User: The target is a phage protein of the N4 Gp49/phage Sf6 gene 66 family, from Gammaproteobacteria.

Target sequence: MTERVTQEHLESIITDKKFHRLTETLTICVLTLRNGFTVTGESACVSPATYNQEIGERIAFENAFNKLWQLEGYVLKNKLAGF

Starting nanobody, numbered sequentially: QVQLVESGGGLVQAGDSLRLSCAASGRTSGIKFSGWFRQALGKEREFVAVISRYVGFTYYTDSVKGRFTISRDNAKNTVYLQMNSLKPEDTAVYYCARSSKPMTQDFYDEDEYDYWGQGTQVTVSS

Predicted structure:
């Protein structure tokens, strides 16, 4: 692993990915990481008429994945600073 | 505060290709997704394509599917629109747009985008 967080690394730490439609306009993605930590992302639309399950799942995953960058960035920064 | 500059527009013949570029400067680390819109003379501005920052989710308006490809280079803070098999009906001013908001399923709506370029003209002659 280099001195930066990579897409490949983030993909490697996800051990489970689940999707749930919680309302007529809301999809949630739940990622479980290899240390058991969980991260969520959501996808919403204004109207049930514009809801699409496939698109909603892809957007919810994008939003959950975005949080992994910050988490692993913090971990790397601590490591480089000697923590 | 993000500034967007489009380039790559011009006059071409039907069947030709063009590649538009949208370079971002300023505080770009918060950008979550980017898109292209276009406005033909006398018409409302319409959605063309979108790409998400991290996993690269893409979506296209029906009239450009299979001909246009949106892509990004996060290291250069640049988004591209490769336009192949251009038709006269593709003639429009093309606008780059980006958002610092979490992406929603309403990504075709202009109100979801925080930052806009000034536009670049694409003209396709028959």
């Amino acid at each position: 692993m280099t001195e930066r967080v990579t897409q490949e690394h983030l993909e490697s730490i996800i051990t489970d990915k689940k999707f749930h439609r919680l309302t007529e306009t809301l999809t949630i993605c739940v990622l479980t990481l290899r240390n058991g930590f969980t991260v969520t992302g959501e996808s919403a639309c204004v109207s049930p008429a514009t809801y699409n399950q496939e698109i909603g799942e892809r957007i919810a995953f994008e939003n959950a994945f975005n949080k992994l960058w910050q988490l692993e960035g913090y971990v790397l920064k601590n490591k480089l600073a000697g923590f | 505060q993000v500034q967007l500059v489009e380039s790559g527009g011009g006059l071409v013949q039907a069947g030709d290709s063009l590649r538009l570029s949208c370079a971002a400067s300023g505080r770009t680390s918060g950008i979550k997704f980017s898109g292209w819109f276009r406005q033909a003379l006398g018409k409302e501005r319409e959605f063309v394509a979108v790409i998400s920052r991290y996993v690269g989710f893409t979506y296209y308006t029906d009239s450009v599917k299979g001909r246009f490809t949106i892509s990004r280079d996060n290291a250069k803070n640049t988004v591209y629109l490769q336009m192949n098999s251009l038709k006269p009906e593709d003639t429009a001013v093309y606008y780059c747009a980006r958002s610092s908001k979490p992406m929603t399923q309403d990504f075709y709506d202009e109100d979801e985008y925080d930052y806009w370029g000034q536009g670049t003209q694409v003209t396709v002659s028959s």

Model: The structures and binding effects described here, however plausible, are computed rather than measured.

User: Is the nanobody's Phe107Pro mutant a stronger binder?

Model: No, it's predicted to be far weaker. Phe107, in CDR3, rests against target Ile59, and with proline no reliable binding arrangement emerges. Proline probably removes a hydrophobic contact and may also distort the loop. The starting design remains the baseline.

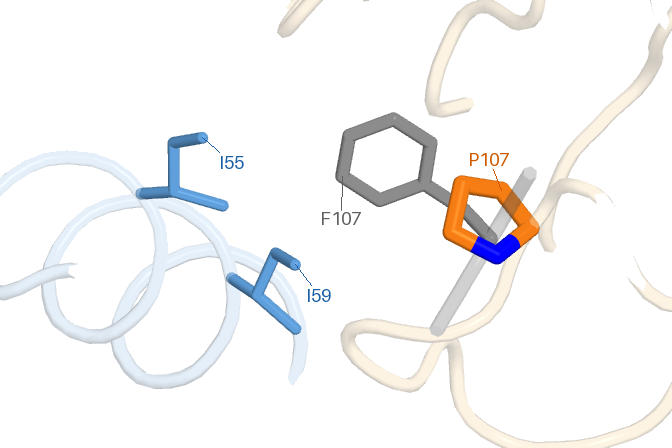
Phe107Pro beside target Ile55 and Ile59, with the old side chain gray, the new one orange and target residues blue. Only one of the repeated predictions is pictured each time, with dashes for its possible hydrogen bonds; the description keeps to bonds found in a majority of the models.

User: Is binding worse after Tyr54Phe+Gly56Asn than in the baseline?

Model: Yes, it's modelled as worse. Phe54 lies against target Phe65, Asn66 and Trp69 but lacks tyrosine's hydrogen bond to Asn66, while Asn56 finds no lasting contact. The missing bond may matter, though either mutation could be responsible.

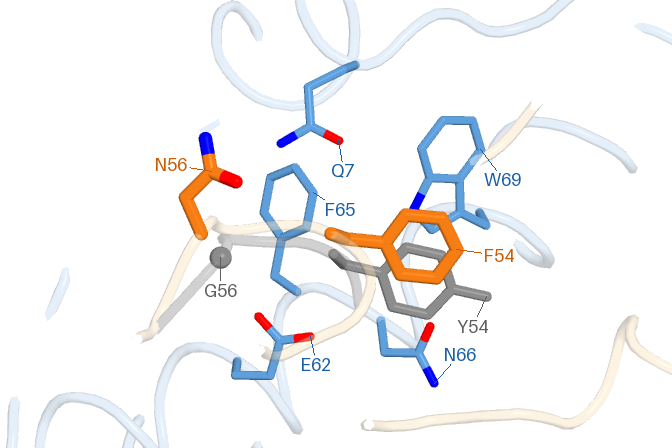
Tyr54Phe+Gly56Asn near target Phe65, Asn66 and Trp69.

User: Is Tyr54Leu+Gly56Arg stronger or weaker than the baseline?

Model: Weaker, by prediction. Leu54 still touches target Asn66 and Trp69, but the hydrogen bonds to Asn66 and Glu62 disappear, as does binder Val55's backbone bond to Glu62. Arg56 has no steady partner. Packing alone seems a poor substitute here.

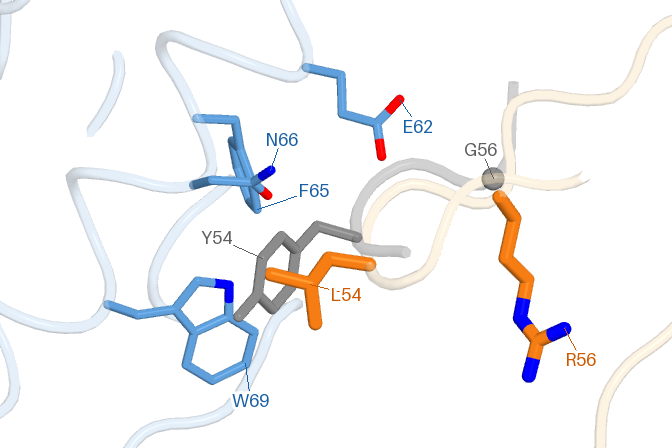
Tyr54Leu+Gly56Arg near target Glu62, Asn66 and Trp69.

User: Any binding benefit from Phe57Arg?

Model: None, it's a large predicted liability. Phe57 lies against target Arg58 and Ile59, whereas the mutant cannot be placed with confidence. A positive charge plausibly suits neither that arginine nor the hydrophobic isoleucine.

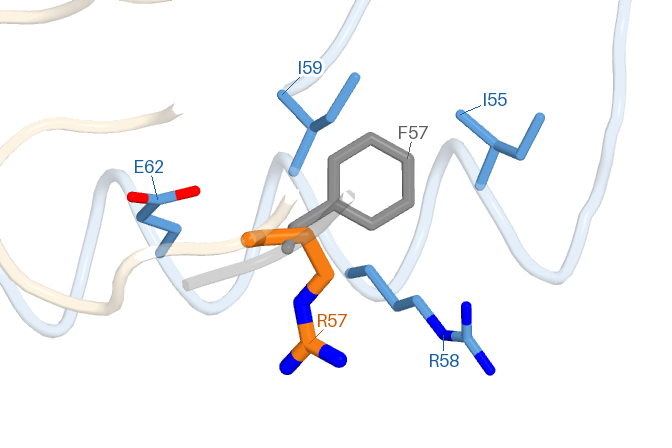
Phe57Arg beside target Arg58 and Ile59.

User: Is the Val55Lys+Gly56Lys mutant a stronger binder?

Model: No, it's expected to bind about as well, so the baseline stays. Val55's contacts with target Phe61, Glu62 and Phe65 vanish, and neither lysine settles on the target. A new backbone hydrogen bond from binder Thr58 to target Arg58 appears, but the contacts don't fully explain the tolerance.

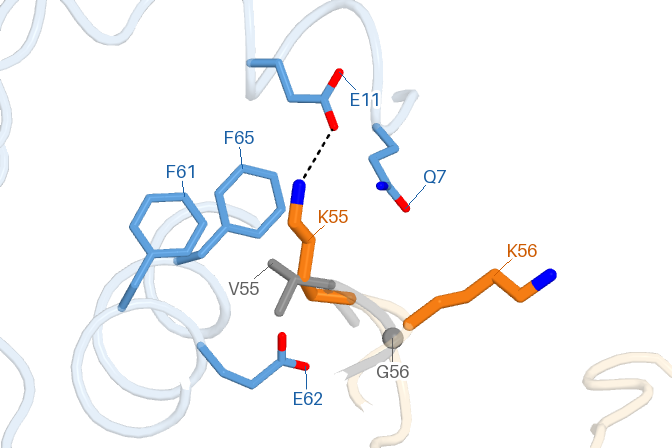
Val55Lys+Gly56Lys near target Phe61, Glu62 and Phe65.

User: Does Phe57Leu+Tyr59Trp bind worse than the baseline?

Model: No, computed binding is about the same, and the pair isn't kept. Leu57 retains target Arg58 and Ile59 and adds Ile55, which Trp59 touches just as tyrosine does. Both mutations may be neutral, or their effects may cancel.

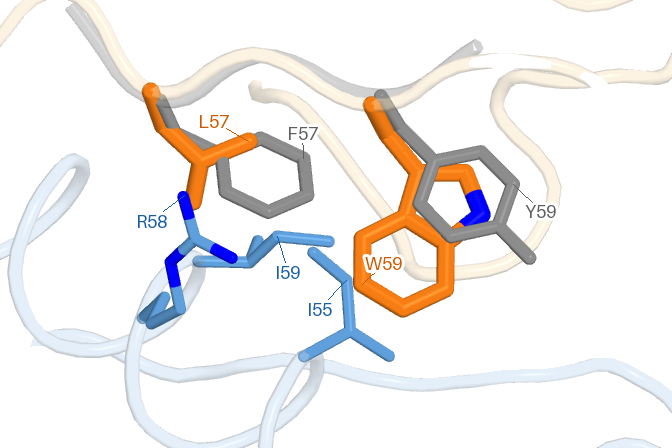
Phe57Leu+Tyr59Trp beside target Ile55, Arg58 and Ile59.

User: Is Ser52Phe stronger or weaker than the baseline?

Model: Weaker, in the predictions. Ser52 hydrogen-bonds to target Glu62. Phenylalanine reaches target Ile59 but cannot make that bond, and binder Tyr54 also loses its backbone bond to Glu62. A small hydroxyl-bearing side chain apparently fits this carboxylate better.

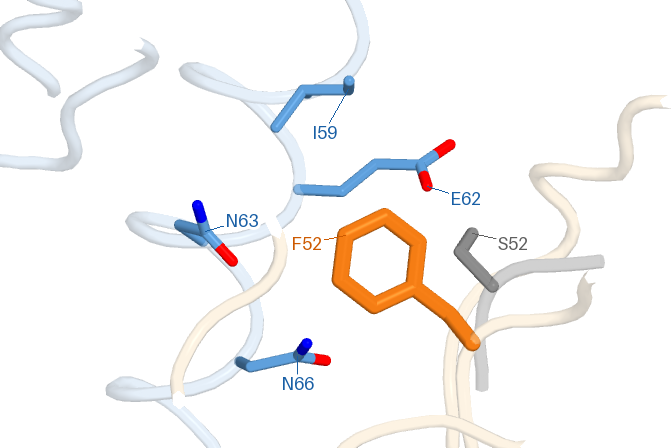
Ser52Phe beside target Ile59 and Glu62.

User: Any binding benefit from Ser52Asp+Phe57Arg?

Model: None, predicted binding is far worse, with no dependable model of the complex. Asp52 could repel serine's partner, target Glu62, but Phe57Arg alone is already very damaging, so the aspartate's share is unknown.

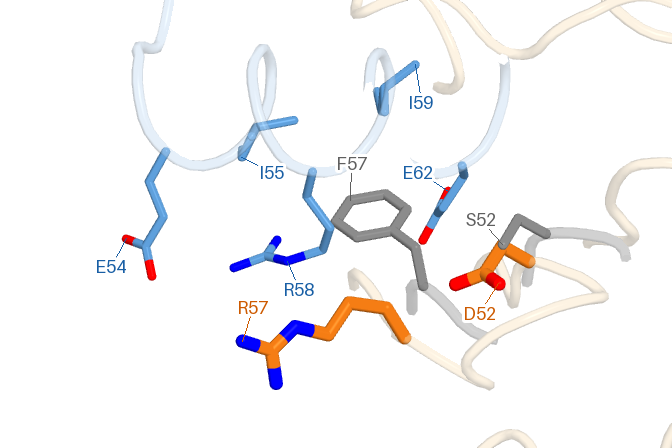
Ser52Asp+Phe57Arg near target Arg58, Ile59 and Glu62.

User: Is the Val55Ala mutant a stronger binder?

Model: No, it's modelled to bind about as well and isn't adopted. Like valine, alanine touches target Phe61, Glu62 and Phe65 and bonds to Glu62 through its backbone. Valine's extra methyl groups seem to contribute little.

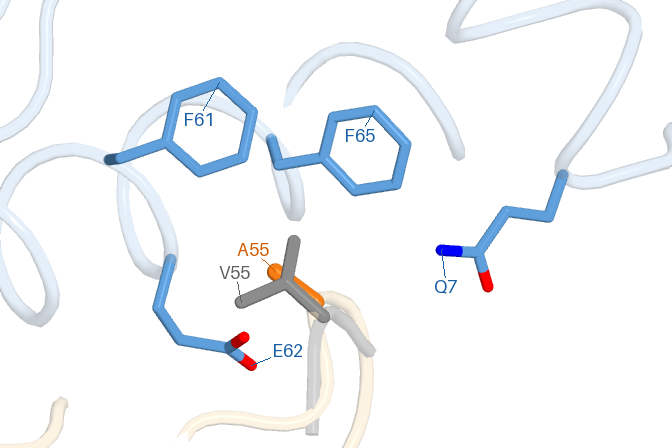
Val55Ala beside target Phe61, Glu62 and Phe65.

User: Is binding worse after Tyr54Asn+Val55Phe than in the baseline?

Model: No, it's predicted to be better, and this becomes the baseline. Where tyrosine's side chain hydrogen-bonds to target Asn66, Asn54 bonds to Glu62, Asn66 and Trp69, and its backbone gains target Gln7. Phe55 keeps target Phe61 and Phe65 and reaches Glu11. An amide that both donates and accepts hydrogen bonds may help, as may a ring among aromatic neighbours, but their contributions can't be separated.

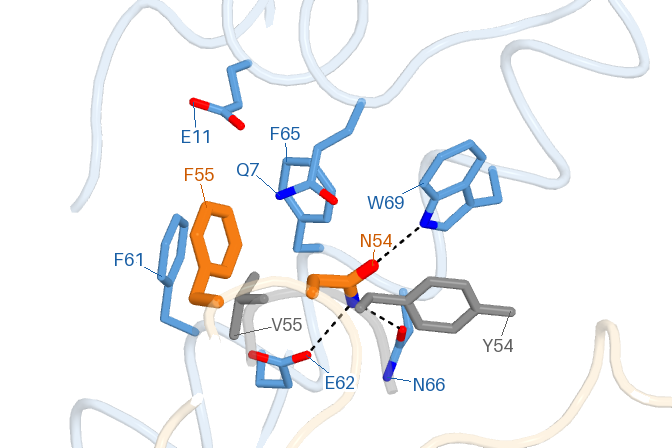
Tyr54Asn+Val55Phe among target Gln7, Glu11, Phe61, Glu62, Phe65, Asn66 and Trp69.

User: Is Tyr59Trp stronger or weaker than this baseline?

Model: Stronger, as computed, and it's carried forward. Tyrosine touches target Ile55, whereas tryptophan spans Ile55, Arg58 and Ile59. Binder Phe57 also trades target Ile55 for Phe61 and Glu62. The larger ring probably covers the helix better, a benefit that the accompanying leucine may mask in Phe57Leu+Tyr59Trp.

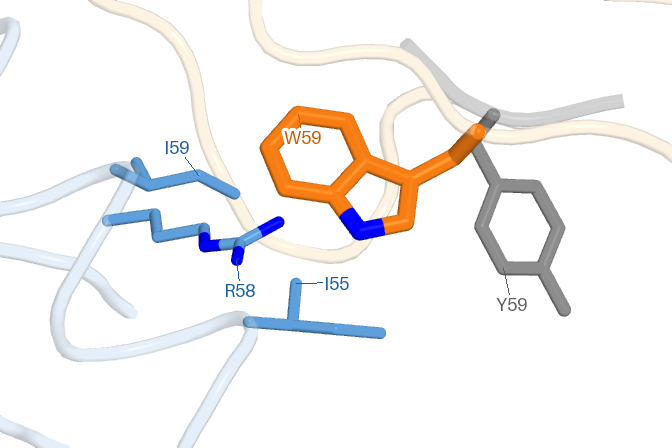
Tyr59Trp beside target Ile55, Arg58 and Ile59.

User: Any binding benefit from Asp106Glu+Tyr108Asn?

Model: None, it's a predicted liability. Glu106 preserves aspartate's contacts with target Cys45 and Val46, and Asn108 loses only a glancing touch on target Thr50. Those local changes explain little, though binder Phe57 and Trp59 also give up some helix contacts.

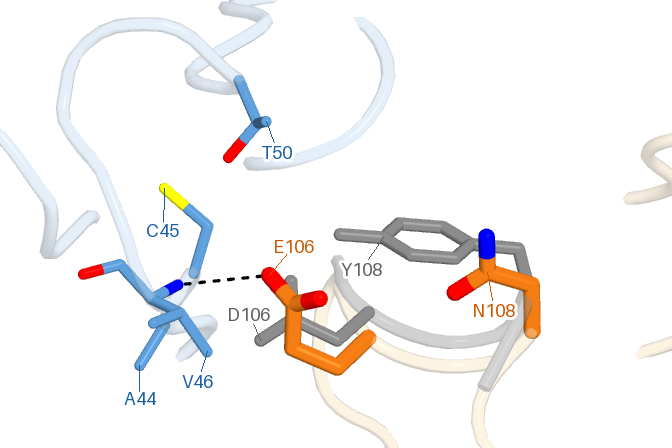
Asp106Glu+Tyr108Asn near target Cys45, Val46 and Thr50.

User: Is the Thr104Ser+Gln105Glu mutant a stronger binder?

Model: Yes, it's predicted to be stronger, and both mutations join the baseline. Ser104, like threonine, only grazes the target. Glu105 keeps the hydrogen bond to target Ser43 and now packs against it, but loses the bonds to target Ala44 and Asn52. Binder Arg53 gains a hydrogen bond to target Asn66, while binder Asp106 loses its bond to Val46. These mixed changes don't clearly explain the gain.

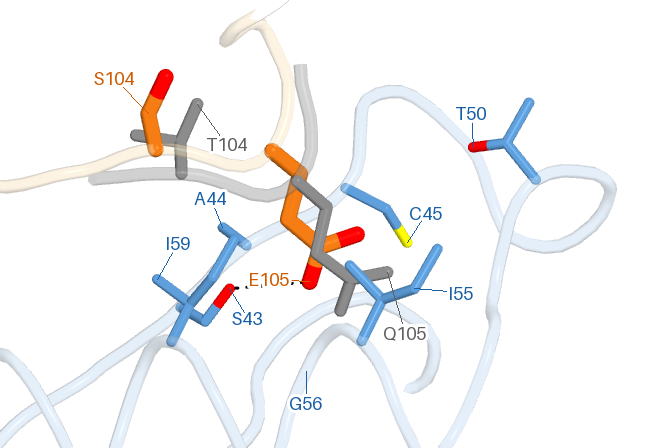
Thr104Ser+Gln105Glu near target Ser43, Ala44, Cys45 and Ile59.

User: Does Phe57Lys+Trp59Asp bind worse than that baseline?

Model: Yes, far worse in the predictions. Lys57 keeps target Arg58 but loses Phe61 and Glu62. Asp59 forms a salt bridge with Arg58 in place of tryptophan's packing against target Ile55 and Arg58. The charge pair apparently cannot repay the loss of both rings.

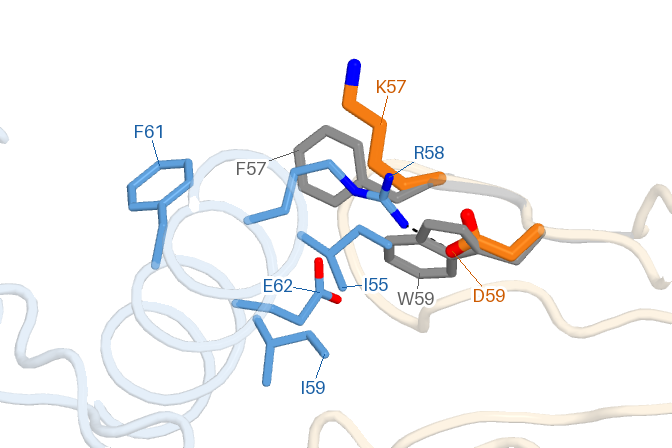
Phe57Lys+Trp59Asp near target Ile55, Arg58, Phe61 and Glu62.

User: Is Phe57Leu stronger or weaker than the baseline?

Model: Weaker, as modelled. Leucine holds on to target Arg58 but no longer reaches Phe61 or Glu62. Being hydrophobic seems insufficient here without the ring's breadth, which fits the idea that Leu57 offsets Trp59 when they are introduced together.

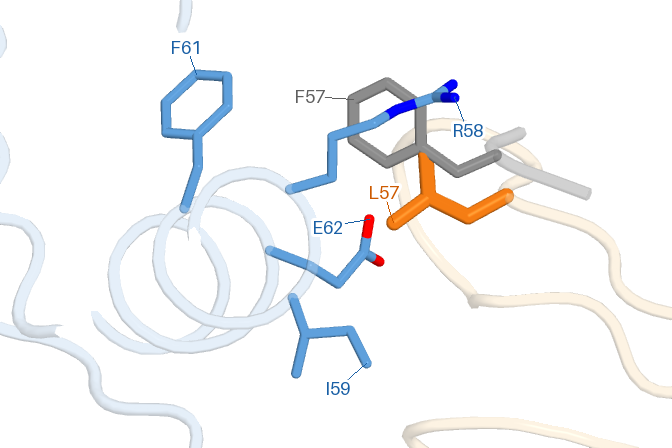
Phe57Leu beside target Arg58, Phe61 and Glu62.

User: Any binding benefit from Gly56Ala+Phe57Tyr?

Model: None, it's expected to weaken binding. Ala56, like glycine, just brushes target Glu62, while Tyr57 keeps target Arg58 and Glu62 but loses Phe61. The hydroxyl might displace the ring, or alanine might restrict the loop's backbone.

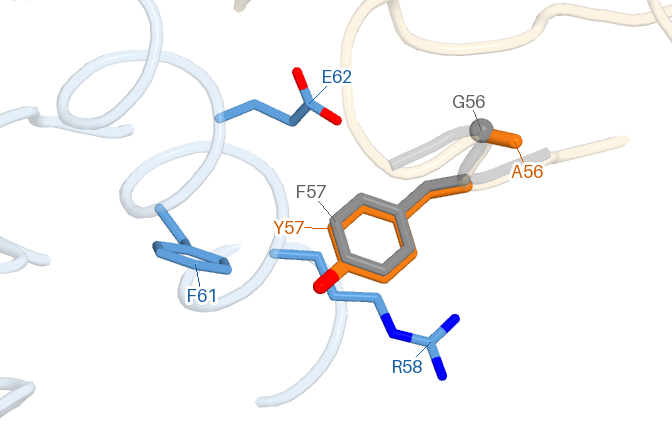
Gly56Ala+Phe57Tyr near target Arg58, Phe61 and Glu62.

User: Is the Arg53Tyr+Pro102Phe mutant a stronger binder?

Model: No, it's predicted to bind about as well and isn't kept. Pro102 scarcely meets target Asn63, whereas Phe102 lies against Asn63, Asn66 and Lys67. Tyr53 exchanges arginine's hydrogen bond to target Asn66 for a backbone bond to Glu62, and binder Phe57 loses contact with Glu62. Gains and losses may balance.

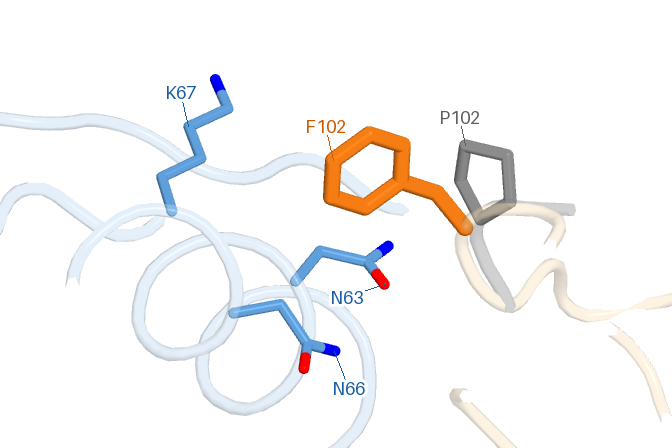
Pro102Phe beside target Asn63, Asn66 and Lys67.

User: Is binding worse after Arg53Lys+Asn54Asp than in the baseline?

Model: Yes, computed binding is far worse. Lys53 loses the hydrogen bond to target Asn66. Asp54 keeps its bonds to target Gln7 and Trp69 but loses those to Glu62 and Asn66. Aspartate lacks the amide's donor group and probably repels Glu62, although the lysine may share the blame.

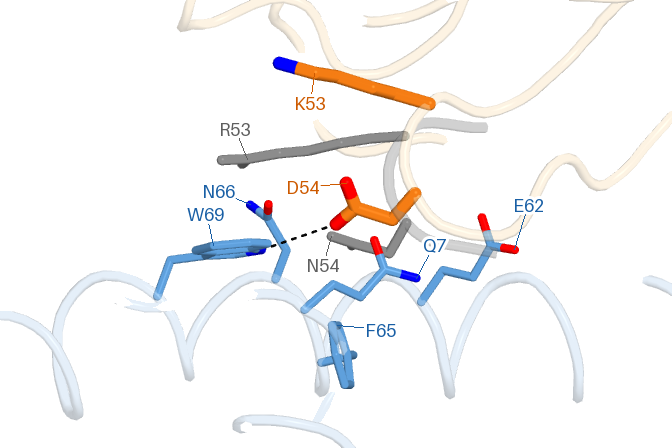
Arg53Lys+Asn54Asp near target Gln7, Glu62, Asn66 and Trp69.

User: Which design is best overall, and what does this target want from a binder?

Model: The best carries Tyr54Asn+Val55Phe+Tyr59Trp+Thr104Ser+Gln105Glu. It's predicted to bind far better than the start, with a confidently modelled interface.

Final sequence: QVQLVESGGGLVQAGDSLRLSCAASGRTSGIKFSGWFRQALGKEREFVAVISRNFGFTWYTDSVKGRFTISRDNAKNTVYLQMNSLKPEDTAVYYCARSSKPMSEDFYDEDEYDYWGQGTQVTVSS

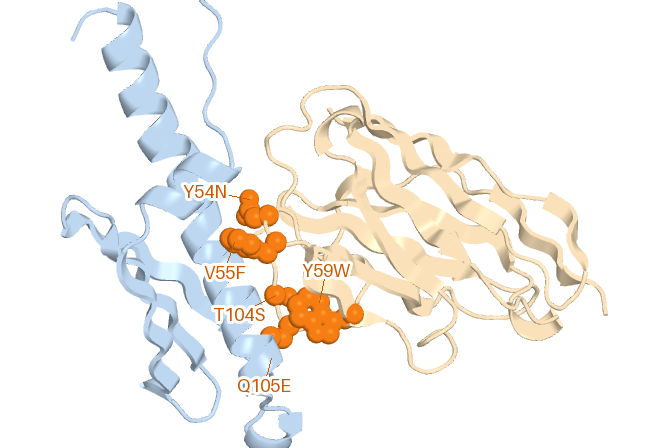
The final complex, with the target pale blue, the binder pale orange and side chains that differ from the start as orange spheres.

The predictions favor a CDR2 that combines hydrogen bonding with aromatic packing along the target's helix. Compact, neutral polar side chains suit binder positions 52 and 54: serine for target Glu62, and asparagine for Glu62, Asn66 and Trp69. Binder Phe57 and Trp59 cover target Ile55, Arg58, Phe61 and Glu62. Binder position 55 is more forgiving, with phenylalanine favored in combination with Asn54.

In CDR3, Met103 and Phe107 provide hydrophobic cover for target Ile59, while Glu105, favored together with Ser104, hydrogen-bonds to target Ser43.

The predictions argue against charged replacements for the binder's rings at 57 and 59, leucine at 57, a bulky ring at 52 and proline at 107. Acidic side chains facing target Glu62 also look unfavorable, though that evidence comes only from paired mutations.